The target is a gamma carbonic anhydrase family protein from Actinomycetes.

Target sequence: MLLEHRGARPVVPESAYVAPSAVLCGAVVLGERARILHGAVLTAENGEVRVGADVVVMENALVRSRAGHPAILGDAVLVGPHAHVNGAVAEDEVFIATGASMSPERSRAPGRSCGSTACCT

Starting nanobody, numbered sequentially along the chain: QVQLQESGGGLVQPGGSLRLSCAASGSIFSIYIMGWYRQTPGNQRELVATIYSFGGLRYADSLKGRFTISRENAENTVYLQMNSLKPEDTAIYYCKYKAWDGGGEAYDYWGQGTQVTVSS

Predicted structure:
């Protein structure tokens, strides 16, 4: 389901797949061959959600932008089922584990930076 | 446990061609990223080409379209067609697979390497 928000609409290339039960809302830009699976939600409430080429966003994952913090998934990122990306940047080919959360961070948060492939579990 | 085996390396004259193959055995999980890397003595492995599950391709800029990566999904096999070979293409070529276990972990698997030598 593709929804307009604040005058912005999702941009979905013909090569991309968006499951019928997935929700894309607002300034969401998908890369070529991106796969948005069942029940996934991509919401650009403020700012932008940008998805690279060959990204897979798996079942019931949530990808949100925040004011001042766009959500950016690099090429070939895998977002595991039920994962949450909240205004964060995942570099190319990063795996985000099932149920993991990413945020733009900072307080004295654990300062967790996953290496080049995984972020958190 | 996935094990990778490269084949198709060898000695070839400049301007010649080789086709490398890499077969995976024992795979339990989905393989999402397959690629080829090469290494010369004293240097780090460098990317040659990558192929993604849904058809995306990536090549090292320096190869100028001389190499083509492809795959056969039914057998988890990746190929590298190398044309117009030059002496500077001499290296050990490694295949790399990246697989996800469906839960919390992604795994990188490397082959043992196959020598490619381009020489008169």

Every structure and outcome here is computed by a prediction model, and none is measured in the lab.

## Design 1: positions 52 and 58

Y52->D + R58->F, both in CDR2, ranks far worse than the starting nanobody. Originally, Y52 rests against target D54, A76 and E93 and hydrogen bonds to E93, while R58 forms a salt bridge with target D92. The variant cannot be placed reliably, plausibly because it adds a negative charge and removes a positive one beside an acidic patch.

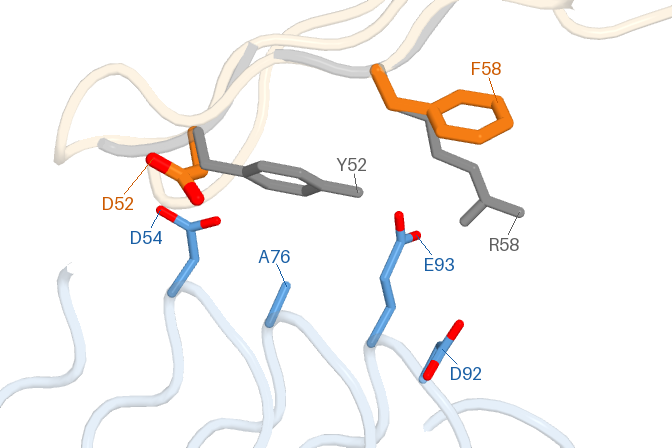
Y52->D + R58->F overlaid on the earlier pose near target D54, A76, D92 and E93, with old side chains gray, new ones orange and target residues blue. These views use one predicted model apiece and draw its polar contacts as dashes; a bond that most other predictions lack is treated as absent in the text.

## Design 2: positions 30 and 32

S30->I + Y32->W in CDR1 outperforms the start in silico and becomes the running best. Position 30 makes no lasting contact before or after, and W32 does not hold the contact that Y32 had with target L78. The contacts leave the gain unexplained.

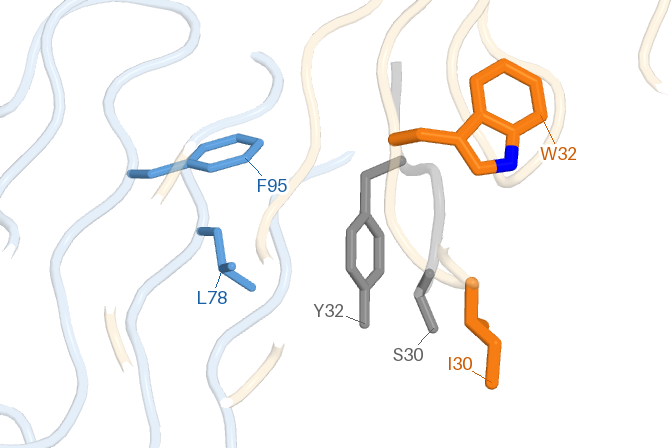
S30->I + Y32->W, with target L78 and F95.

## Design 3: positions 98 and 104

With K98->E + G104->D in CDR3, predicted affinity is far lower than for the running best. K98 had hydrogen bonded to the backbone of target E93 and G111 and leaned on F95, while G104 grazed target A97, C114 and G115. No dependable pose emerges. Glutamate cannot donate those hydrogen bonds, and the acidic surface may repel the added charges.

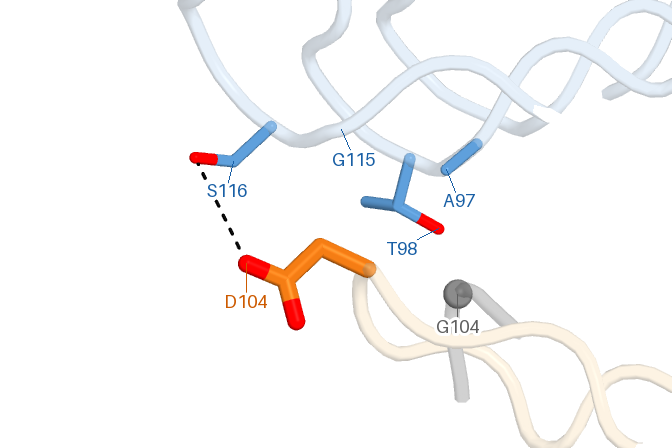
G104->D, with target A97, T98, G115 and S116.

## Design 4: position 32

W32->Y ranks worse than the running best, although tyrosine regains its contact with target L78. This lone reversal shows that tryptophan is preferred here, for reasons the contacts do not reveal. W32 stays.

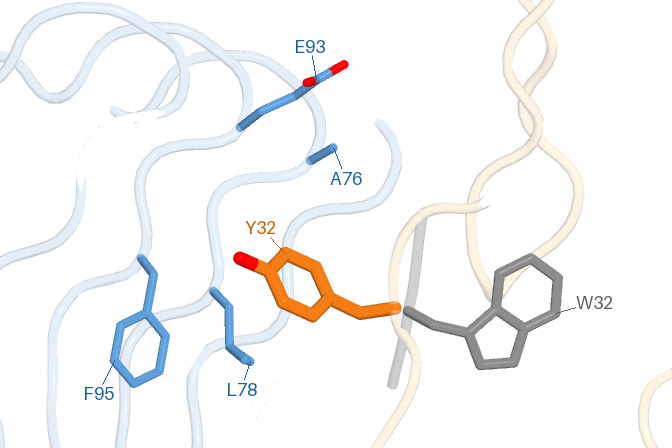
W32->Y, with target A76, L78, E93 and F95.

## Design 5: position 28

The modelled interface improves with I28->F in CDR1, which is carried forward. Neither side chain stays in touch with the target, but binder I33 now settles against target A76. The larger ring may act indirectly by adjusting the loop.

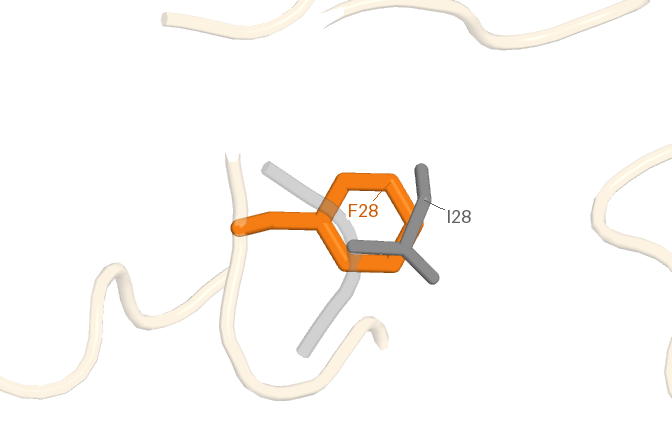
I28->F, with the old binder overlaid on the new pose and no target residue near enough to draw.

## Design 6: positions 98 and 100

K98->R + W100->I underperforms the running best by a wide margin in silico. K98 only brushed target E93, but W100 in CDR3 covered a hydrophobic patch of target M58, L78, P81 and F95. The variant's placement is uncertain. Losing the broad ring is a likely cause, though the swaps are not separated.

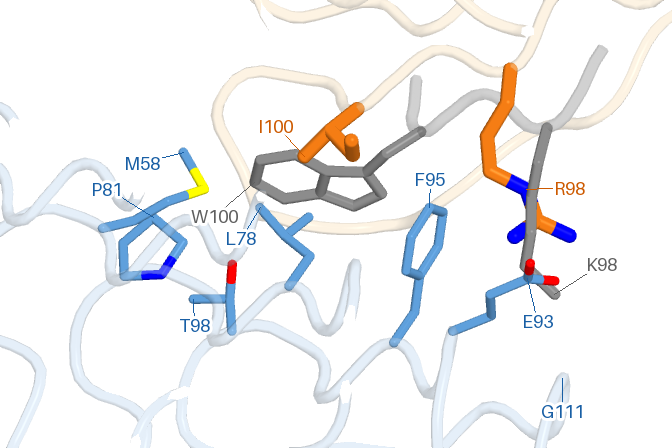
K98->R + W100->I, with target M58, L78, P81, E93 and F95.

## Design 7: positions 57 and 100

Predicted affinity is lower for L57->T + W100->I than for the running best. CDR2 position 57 has no stable contact either way. I100 keeps target L78 and F95 but loses M58 and P81, suggesting that isoleucine is too small for the patch. Elsewhere, binder I30 reaches target M58, and binder I33 leaves target A76.

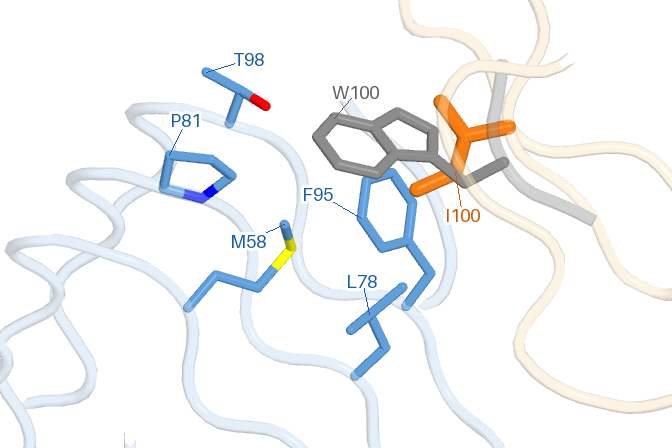
W100->I, with target M58, L78, P81 and F95.

## Design 8: positions 52 and 55

Y52->H + G55->S in CDR2 ranks far below the running best. H52 still lies against target D54 and A76, but its hydrogen bond goes to D54 instead of E93, perhaps because histidine is shorter. S55 skims target R33, as glycine did. Binder R58 gains a salt bridge to target E93, so an added contact need not mean a better design.

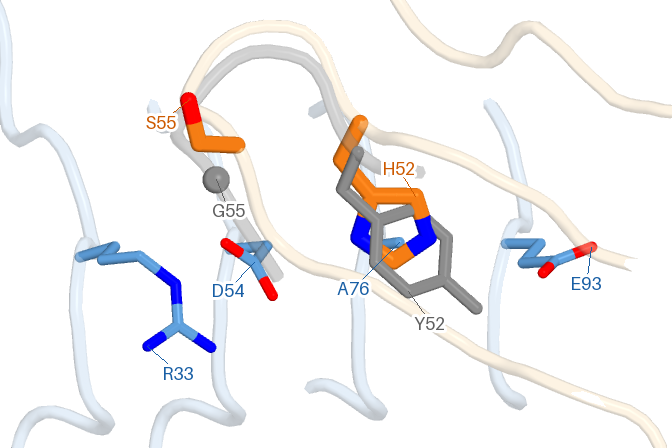
Y52->H + G55->S, with target R33, D54, A76 and E93.

## Design 9: positions 33 and 58

The modelled interface deteriorates sharply with I33->H + R58->K. In CDR1, I33 fitted against target A76 and E93, which histidine only grazes. R58 formed salt bridges with target D75 and D92, whereas lysine merely brushes E93. Charge alone may not replace arginine's broad, branched tip, though either swap could drive the loss.

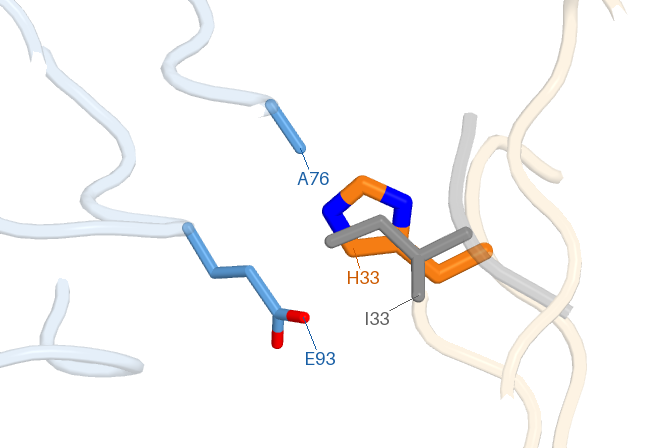
I33->H, with target A76 and E93.

## Design 10: positions 30 and 58

I30->T + R58->F falls far short of the running best in silico. T30 gives up a faint contact with target L78, and F58 loses the salt bridges to target D75 and D92. Binder G103 gains a backbone hydrogen bond to target T98, but the lost ion pairs probably matter more.

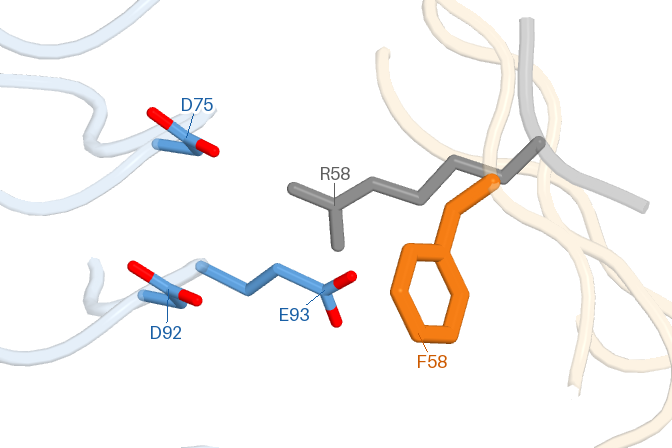
R58->F, with target D75, D92 and E93.

## Design 11: positions 33 and 55

For I33->G + G55->I, predicted affinity is much lower than for the running best, and the model finds no convincing pose. Glycine removes the side chain that met target A76 and E93. Isoleucine may also crowd the CDR2 turn, where G55 lightly touched target R33.

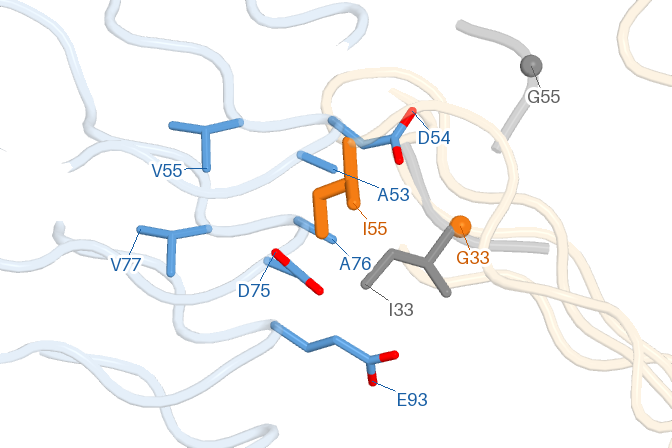
I33->G + G55->I overlaid on the earlier pose, with target D54, D75, A76 and E93.

## Design 12: positions 53 and 98

S53->R + K98->R ranks better and becomes the running best. CDR2 position 53 has no persistent contact before or after. K98 brushed only target E93, while R98 also lightly touches F95, G111 and S113. Longer reach or extra positive charge may help, but neither swap can be credited alone. K98->R is evidently tolerated here, with W100 intact.

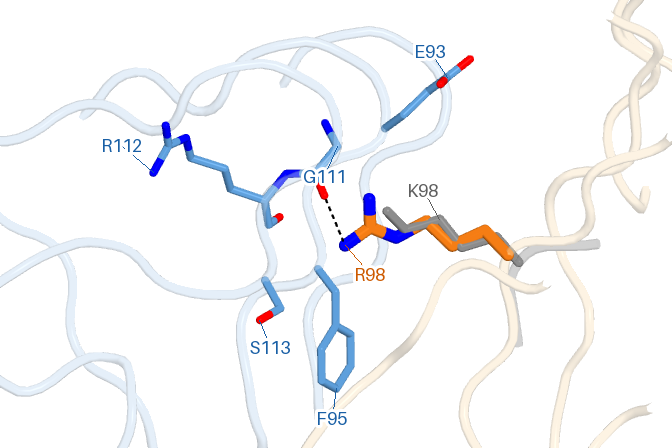
K98->R, with target E93, F95, G111 and S113.

## Design 13: positions 56 and 108

G56->I + D108->E ranks much worse than the running best. The backbone of G56 in CDR2 hydrogen bonded to target D54, while D108 in CDR3 had no regular contact. The variant has no trustworthy pose, possibly because a branched side chain obstructs that close backbone approach.

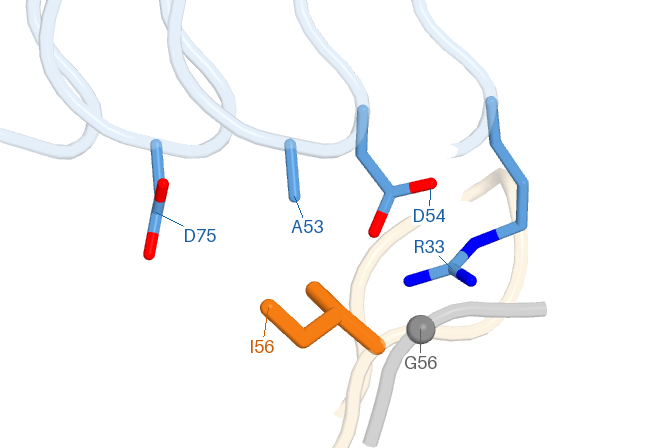
G56->I, with target R33, A53, D54 and D75.

## Design 14: positions 50 and 52

T50->I + Y52->F in CDR2 underperforms the running best in silico. F52 still sits against target D54 and A76, but without the hydroxyl it loses the hydrogen bond and contact with E93. I50 also drops threonine's light touch on target E93. Polar groups seem to suit this spot.

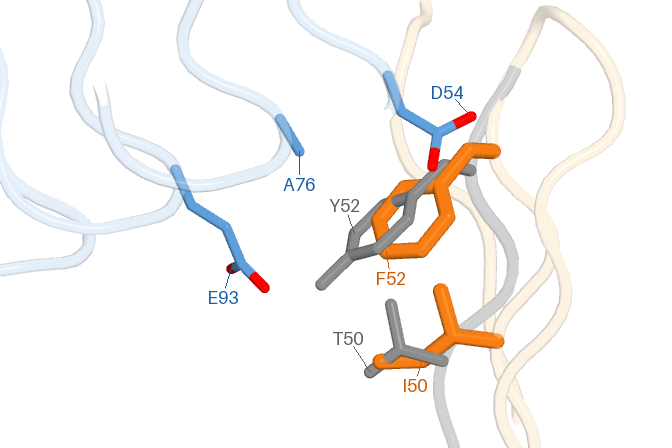
T50->I + Y52->F, with target D54, A76 and E93.

## Design 15: positions 98 and 104

With R98->E + G104->A, the modelled interface deteriorates greatly, and no pose is well supported. R98 had skimmed target E93, F95, G111 and S113, and G104 target F95 and A97. As in design 3, glutamate at 98 would put a negative charge near target E93, making repulsion a plausible explanation.

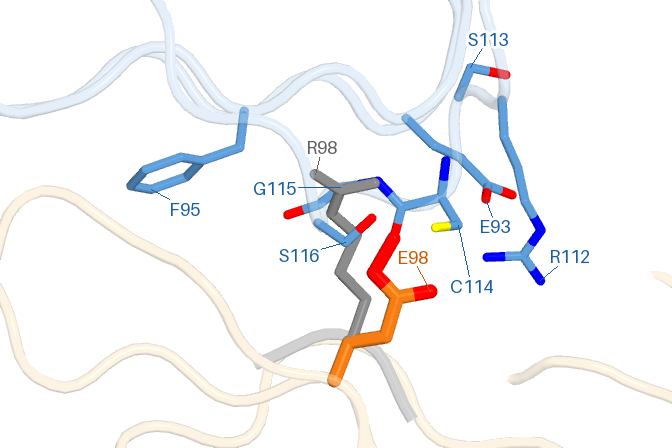
R98->E, with target E93, F95 and S113.

## Design 16: positions 104 and 105

Predicted affinity is higher with G104->A + E105->S in CDR3, and both swaps are kept. A104 grazes target F95 and A97, as glycine did, while S105 keeps a light contact with target F95 and loses S113. The contacts explain little, though a stiffer loop or less negative charge could help. Since A104 is tolerated here, R98->E is the likelier cause of the drop in design 15.

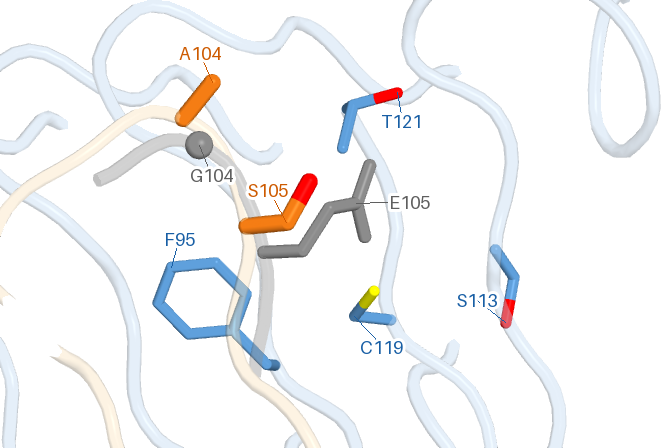
G104->A + E105->S, with target F95, S113, C119 and T121.

## What the target wants

Design 16 is the overall best, ranking far above the start with a confidently predicted interface. It carries I28->F + S30->I + Y32->W + S53->R + K98->R + G104->A + E105->S.

Final sequence: QVQLQESGGGLVQPGGSLRLSCAASGSFFIIWIMGWYRQTPGNQRELVATIYRFGGLRYADSLKGRFTISRENAENTVYLQMNSLKPEDTAIYYCKYRAWDGGASAYDYWGQGTQVTVSS

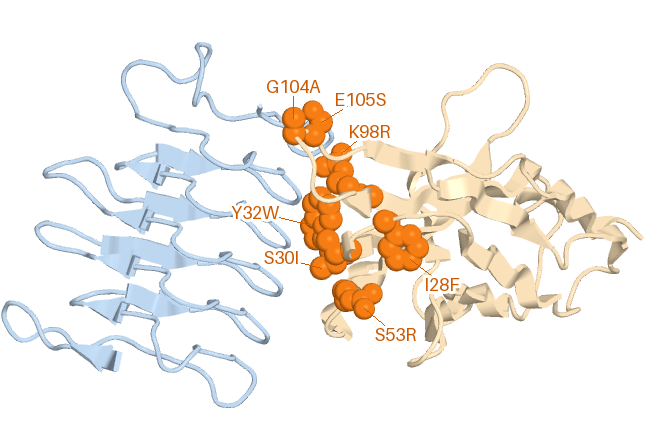
The final complex, with the target pale blue, the binder pale orange and side chains that differ from the start as orange spheres.

At the target's acidic patch, the predictions favor positive charge and hydrogen bond donors. Binder R58 forms salt bridges with target D75, D92 and E93, Y52 hydrogen bonds to E93, and R98 to the E93 backbone. Binder G56 offers its backbone to target D54, while I33 fits against target A76 and E93.

On the hydrophobic surface, they favor large aromatics. Binder W100 spans target M58, L78, P81 and F95. In the final model, W32 lies against target L78 and F95 and hydrogen bonds to the A76 backbone. Binder F29 meets target M58, F54 meets target R35 and V56, and A106 meets target F95, although these positions were never varied.

The predictions argue against acidic residues at binder positions 52 and 98, replacing Y52, R58 or I33, shrinking W32 or W100, and adding bulk at G55 or G56. Apart from W32, these cautions rest on paired swaps, so the role of each position remains an inference.